How does a small helical protein grip a surface where greasy side chains are mixed with exposed backbone and positive charges? That was the problem posed by this archaeal thiamine-binding protein domain-containing protein. Its site combines strands with a loop and a helix, and any polar group buried there needs a partner to replace the water it loses.

The target sequence: MIIAELKIVPLGVSGTSLSSYVSKAVKEIKNSGVEYQVHATGTVIEAPSVEKVLKVTRKAHKAVLEAGAPRAITTLTFDERTDKEEKMSDRVKKSPSKIVKIHL

The starting binder, a 79-residue minibinder: MTAREEELAEIEAFFSSMGDHAQQGLADRSIAEEMLATIDRFERDARAELTGPPDALDRETLAIFDKHRRIVRRERRRL

In silico complex, binder last:
Amino acid sequence: MIIAELKIVPLGVSGTSLSSYVSKAVKEIKNSGVEYQVHATGTVIEAPSVEKVLKVTRKAHKAVLEAGAPRAITTLTFDERTDKEEKMSDRVKKSPSKIVKIHL
Amino acid sequence: MTAREEELAEIEAFFSSMGDHAQQGLADRSIAEEMLATIDRFERDARAELTGPPDALDRETLAIFDKHRRIVRRERRRL
């Protein structure tokens, strides 16, 4: 299994349409059947392969453009470990919601 | 969490992702200009929705635009 973080930044858009772009991207991720969680800085995806991550990413990116964003920038980061099996849900359960306390 | 606080959190997350991308190295000036135009459009929309003097949440929202405009302008100067 591979864990990836996906960030899609629509450009040339307005605040009144932001939720529409987010919901369409999330819909494609959900429809792919991978485990996922939406976080403040991106969406974490658990998938069986890099190929699956790329396919899901392509669909989510295209969904943002098809929703009307004239431009989008997408960043994808892979987090793969081979020394033990780790699931996205195990990592997320250990990350409590926080009021912002910045070390970033 | 109220609907307004949820919207603020979404705006902050959106611009945090934009700022992270800019700080990792902008590919060209065209991207920087589109980022700045997007920030300006969000601010225009937020100000159009004001029903009076900005309250605390409105001020936090406007501060997010100012913060990320500064980040993108700084990264644009490095191009």
């Amino acid at each position: 299994m591979i864990i990836a973080e996906l960030k899609i930044v629509p450009l040339g858009v307005s605040g009144t349409s932001l939720s529409s772009y987010v919901s369409k991207a999330v819909k494609e991720i959900k429809n792919s059947g991978v485990e996922y969680q939406v976080h403040a800085t991106g969406t974490v995806i658990e998938a069986p392969s890099v190929e699956k991550v790329l396919k899901v990413t392509r669909k989510a990116h295209k969904a943002v453009l098809e929703a009307g964003a004239p431009r989008a920038i997408t960043t994808l980061t892979f987090d793969e470990r081979t020394d033990k099996e780790e699931k996205m849900s195990d990592r997320v359960k250990k990350s409590p919601s926080k009021i912002v306390k910045i070390h970033l | 969490m109220t609907a307004r606080e949820e919207e603020l959190a979404e705006i902050e997350a959106f611009f945090s992702s934009m700022g992270d991308h800019a700080q990792q190295g902008l590919a060209d000036r065209s991207i920087a200009e589109e980022m700045l135009a997007t920030i300006d459009r969000f601010e225009r929309d937020a100000r159009a929705e004001l029903t009076g003097p900005p309250d605390a949440l409105d001020r936090e929202t406007l501060a997010i635009f100012d913060k990320h405009r500064r980040i993108v302008r700084r990264e644009r100067r490095r191009l």

Every structure and outcome here is a model's prediction, and none was checked by experiment. The binder met the target through helices 1 and 2, and each variant was built on the best design so far. Edits always refer to the binder, and target residues are labelled as such.

The first variant changed S to N at position 30 and E to S at position 34, in helix 2. S30 had hydrogen bonded to target R71, while E34 lay against target L11, G12 and R71. Here is the call for this pair: predicted binding was far down. No reliable pose emerged, so disrupted contacts around target R71 are only a guess. The starting design stayed.

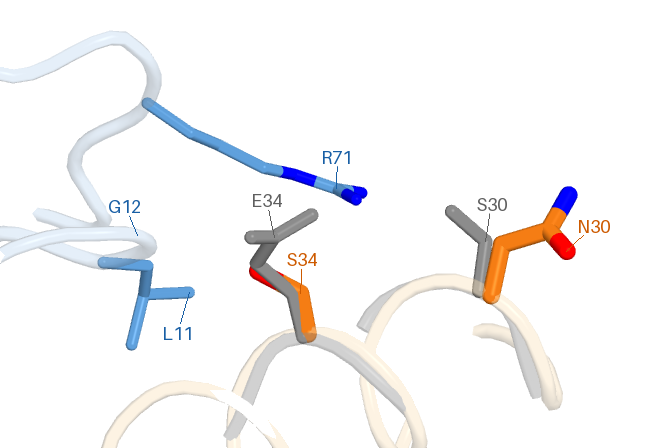
S30N and E34S laid onto the earlier pose near target L11, G12 and R71, with old side chains gray, new ones orange and target residues blue. Only one of the repeated predictions is pictured each time, with dashes for its possible hydrogen bonds; only those that persist from model to model count as bonds in the text.

Further along helix 2 came T to L at position 38 and R to T at position 41. T38 had hydrogen bonded to the backbone of target G12, and R41 rested on target S14. Honestly, this mutant looked like a big step backward in the model, which could not place it with confidence. Leucine cannot replace threonine's hydrogen bond, which may have contributed. Both edits were dropped.

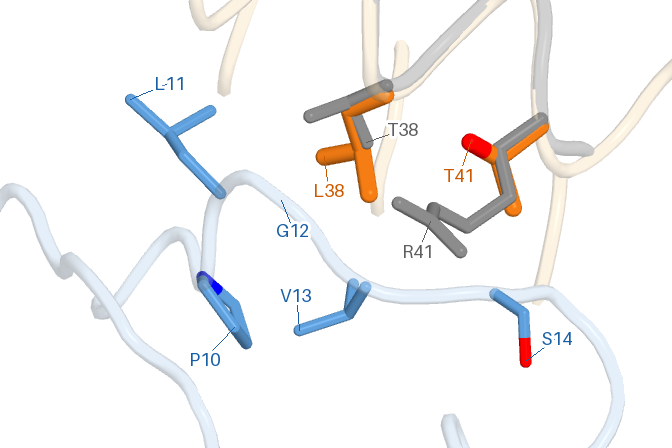
T38L and R41T laid onto the earlier pose beside target residues P10 through S14.

Next was H to I at position 21, in helix 1, where histidine touched target I73 and hydrogen bonded to target T75. Against the starting design, this was predicted to make a better binder. I21 nestled against target V9, I73 and T75, and binder D20 gained contact with target K7. Covering that largely nonpolar strand surface was probably worth more than the hydrogen bond. This became the best design so far.

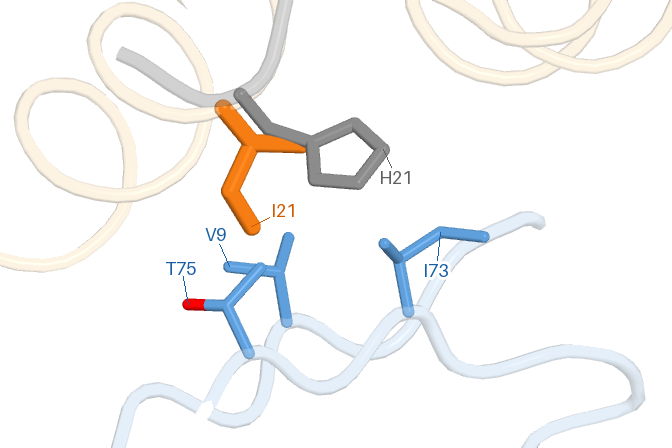
H21I with target V9, I73 and T75.

One turn away, S to N at position 17 replaced a serine that only grazed target K7, V9 and A40 through G42. With this edit, the modelled hold on the target was about unchanged. N17 reached target K7 and hydrogen bonded to the backbone of target L104, but binder D20 lost its close contact with that lysine. The changes may have cancelled, and serine stayed.

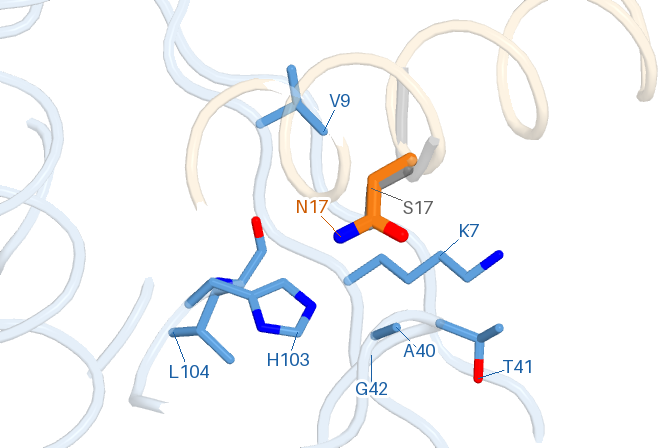
S17N among target K7, V9, T41 and L104.

The following variant combined F to L at position 14 with E to A at position 34. F14 sat against target V9, P10 and L18, while E34 touched target L11 and G12 and hydrogen bonded to the latter's backbone. The call here was that predicted binding went up. L14 kept the same partners, and A34 met target L11 and R71, although binder M35 lost target L11. Removing a charge beside a leucine may have helped, but neither edit was tested alone. Both were carried forward.

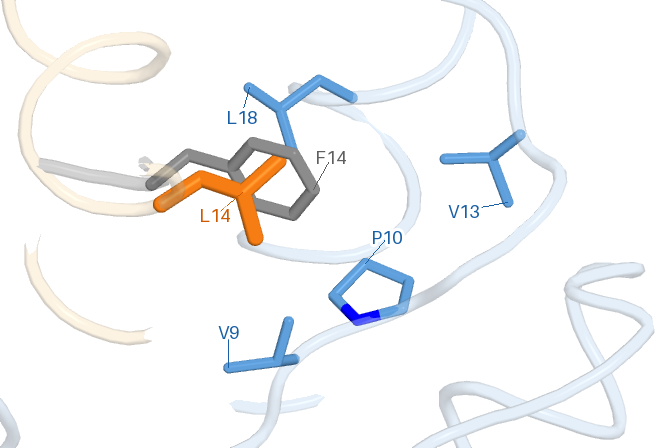
F14L with target V9, P10, V13 and L18.

In helix 2, D to S at position 45 replaced an aspartate hydrogen bonded to the backbone of target G15. Frankly, the prediction looked like a wash. S45 merely brushed target S14 and T16, suggesting that the lost bond had contributed little. D45 remained.

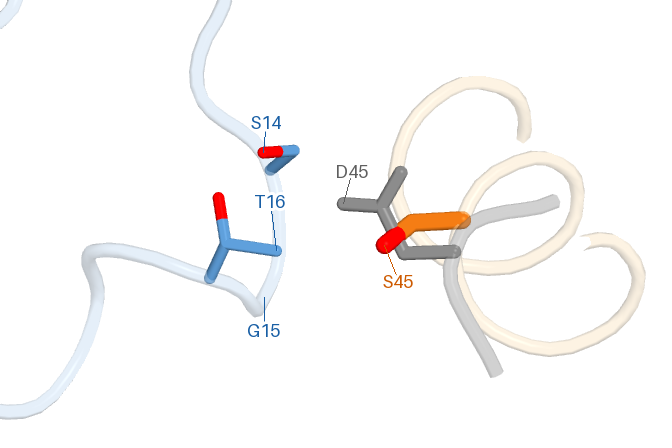
D45S near target S14, G15 and T16.

Then came E to Y at position 10 and R to H at position 41. E10 lay against target S19, while R41 touched target V13 and hydrogen bonded to the backbone of target G12. Against the best design so far, the pair was predicted to give a far poorer binder. The pose shifted, putting Y10 against target V22, V26 and V38 and bonding H41 to the backbone of target T16. Binder L14 lost target V9 and L18, and binder S30 lost its bond to target R71. The new contacts apparently could not replace the old, and the variant was discarded.

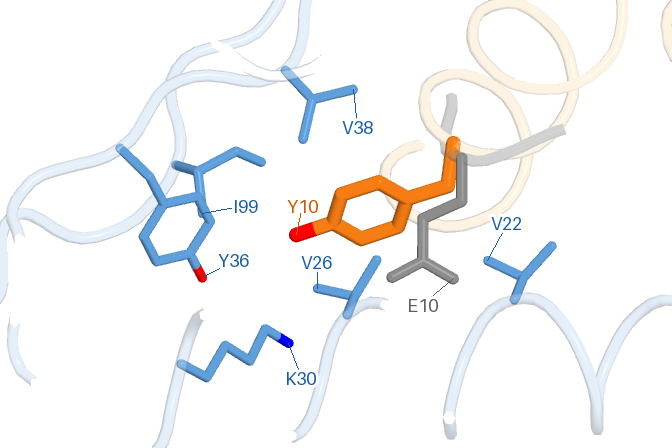
E10Y near target V22, V26 and V38, with the old binder laid onto the new pose.

Another variant paired A to G at position 13 with S to N at position 17, where the old residues touched target A40 and K7, respectively. The computed hold was essentially unchanged. G13 hardly reached the target, while N17 contacted target K7 and V9 and hydrogen bonded to the backbone of target T41. Gains and losses perhaps balanced, and neither edit was kept.

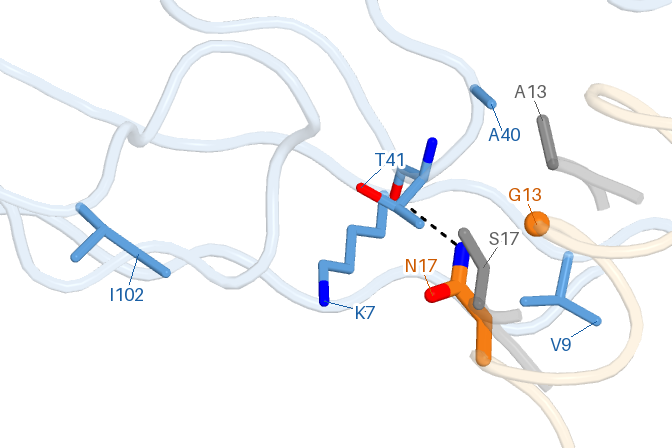
A13G and S17N with target K7, V9, A40 and T41.

Also in helix 1, E to M at position 10 came with L to Y at position 14. E10 had touched target S19, and L14 target V9, P10 and L18. This time the call was for higher predicted binding. M10 spread across target L18, S19 and V22, while Y14 kept leucine's partners and added a hydrogen bond to the backbone of target P10. Binder E6 also bonded to target H103, and binder M35 regained target L11. Fuller nonpolar coverage and a satisfied hydroxyl are plausible reasons. The pair entered the best design so far.

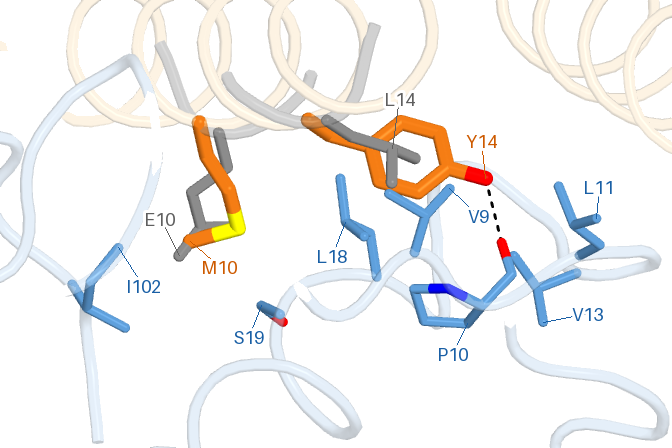
E10M and L14Y with target V9, P10, L18 and S19.

The next edits were Y to D at position 14 and D to N at position 45. Y14 had the contacts just described, whereas D45 now only skimmed target S14 and G15. In the model, this mutant looked like a major step backward. D14 hydrogen bonded to the backbone of target L18 and S19, and N45 to that of target G15, but binder M10 lost target L18 and binder E6 lost target H103. Putting a carboxylate in a greasy spot was the likelier culprit, though it was not isolated. Neither edit survived.

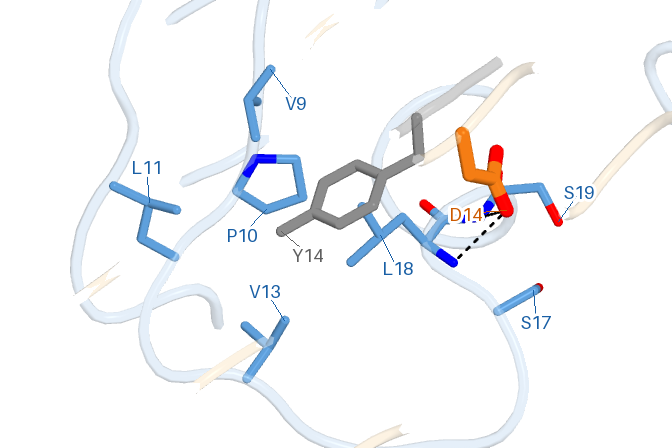
Y14D with target V9, P10, L18 and S19.

M to F at position 10 was tried with D to E at position 20. M10 covered target L18, S19 and V22, and D20 leaned on target K7. Compared with the best design so far, this was predicted to be a poorer binder. F10 kept the same partners and E20 formed a salt bridge with target K7, but binder E6, S17 and M18 each lost contact with the target. A rigid ring may have fitted less comfortably than flexible methionine. Both edits were set aside.

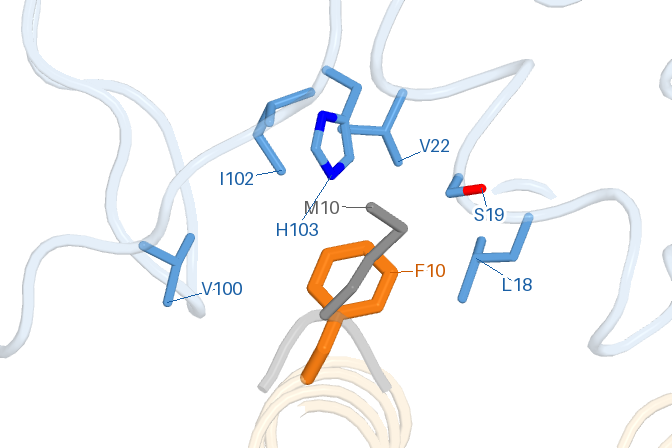
M10F near target L18, S19 and V22.

On its own, Y to I at position 14 replaced the ring that touched target V9, P10 and L18 and bonded to the backbone of target P10. The predicted hold loosened. I14 retained target P10 and L18 but lost the hydrogen bond, and neither it nor binder I21 now reached target V9. Tyrosine's reach and hydroxyl therefore seemed useful, and it stayed.

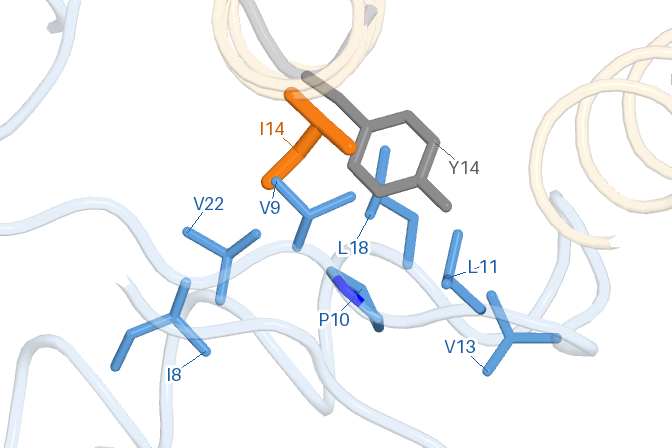
Y14I with target V9, P10 and L18.

Next, I to N at position 21 accompanied E to A at position 49. I21 covered target V9, I73 and T75, while E49 had only slight contact with target T16. The call was that predicted binding fell. N21 hydrogen bonded to target T75 but gave up the nonpolar contacts, and A49 had no lasting partner. That fitted the earlier preference for isoleucine over histidine, although position 49 may have contributed. The variant was dropped.

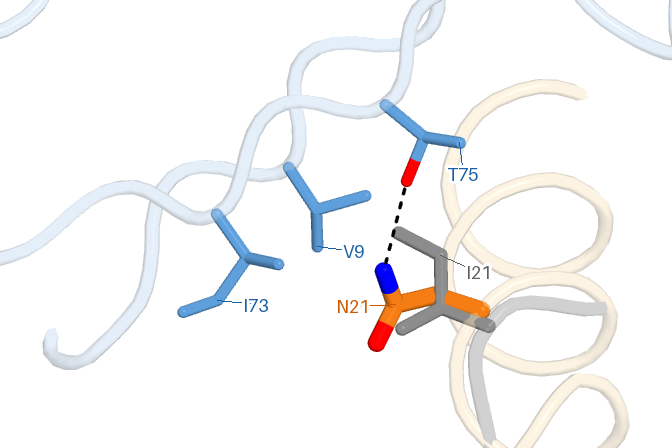
I21N with target V9, I73 and T75.

In helix 1, E to D at position 6 came with M to Q at position 18. E6 had hydrogen bonded to target H103, and M18 touched target V9. Honestly, the modelled mutant looked like a step backward. D6 lost the histidine, probably through being shorter, while Q18 still met target V9 but offered it a more polar neighbour. Either could explain the result, and neither was retained.

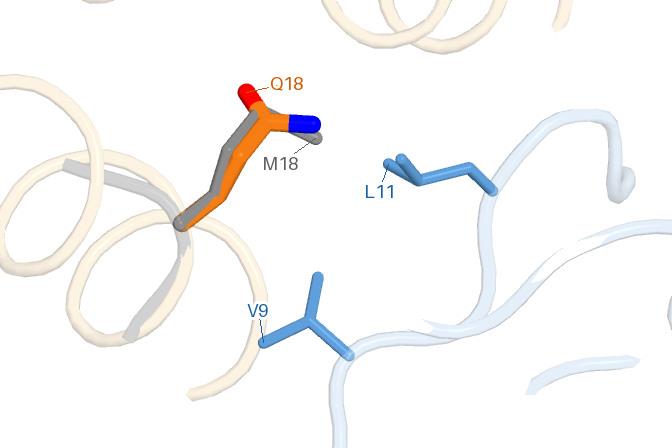
M18Q near target V9 and L11.

A to V at position 13 enlarged the side chain resting on target A40. Against the best design so far, predicted binding was about the same. V13 kept that contact and added target V100, apparently to little benefit. Alanine stayed.

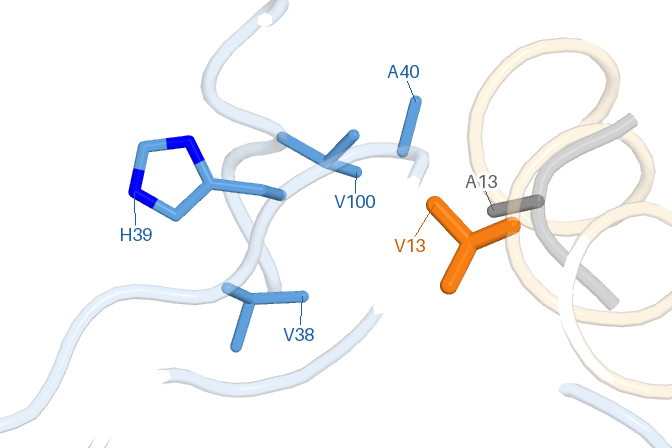
A13V with target A40 and V100.

A to K at position 13 was then paired with S to E at position 30. A13 touched target A40, and S30 hydrogen bonded to target R71. With these edits, the computed hold weakened. K13 met target H39 and A40, and E30 formed a salt bridge with target R71, but binder A34 lost target L11 and R71, and binder E6 lost its bond to target H103. The salt bridge may have come at the expense of a close fit. Both edits were rejected.

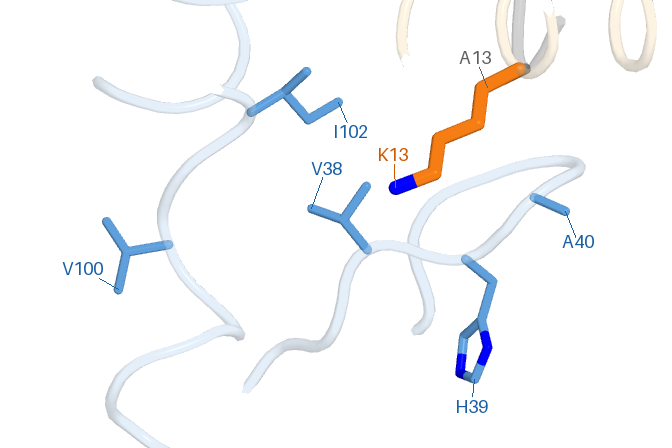
A13K near target H39 and A40.

A to Q at position 13 put a long, neutral side chain where alanine met target A40. The call for this one was flat predicted binding. Q13 still touched target A40, while binder E6 lost target H103, suggesting that this bond was not essential. A13 was kept.

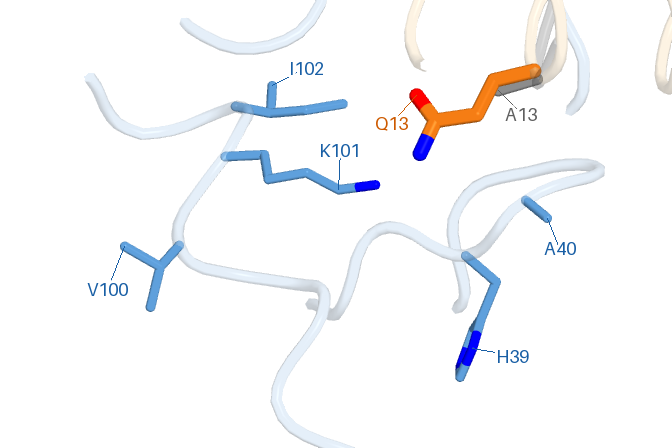
A13Q with target H39, A40 and V100.

S to N at position 17 also appeared with F to I at position 65, in helix 3. S17 touched target K7, and F65 had no persistent target contact. In the prediction, this mutant looked like an improvement. N17 still touched target K7, and I65 stayed off the target, so the contacts did not explain the gain. The asparagine alone had been neutral in an earlier design, and an effect on the binder's own fold was possible but unproven. Both edits were kept.

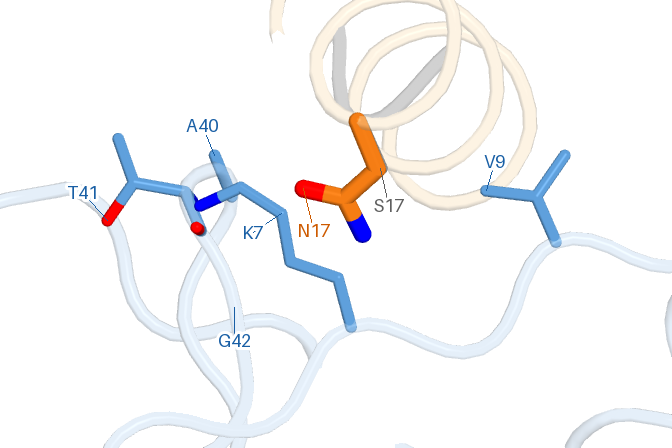
S17N near target K7, V9, A40 and T41.

That variant was the overall best, carrying E10M, F14Y, S17N, H21I, E34A and F65I. It was predicted to bind far better than the start, with a confidently modelled interface.

Its sequence: MTAREEELAMIEAYFSNMGDIAQQGLADRSIAEAMLATIDRFERDARAELTGPPDALDRETLAIIDKHRRIVRRERRRL

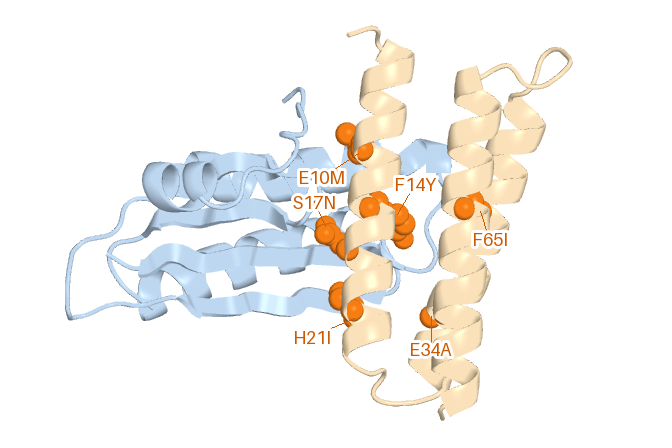
The final complex, with the target pale blue, the binder pale orange and side chains that differ from the start as orange spheres.

For this target, the predictions favored a largely nonpolar face on binder helix 1. That meant isoleucine at 21 over target V9, I73 and T75, tyrosine at 14 covering target V9 and L18 while bonding to the backbone of target P10, and methionines at 10 and 18. On binder helix 2, they favored keeping S30 by target R71, a small A34 by target L11, and T38 and R41 along the backbone of target G12, though that evidence came from paired edits. Binder positions 13 and 45 tolerated some change.

The predictions argued against polar residues at binder position 21 and isoleucine at 14 and, less cleanly, against charge at 14 or aromatic rings at 10. New salt bridges and hydrogen bonds were no guarantee of a predicted gain, particularly when nonpolar contacts were lost along the way.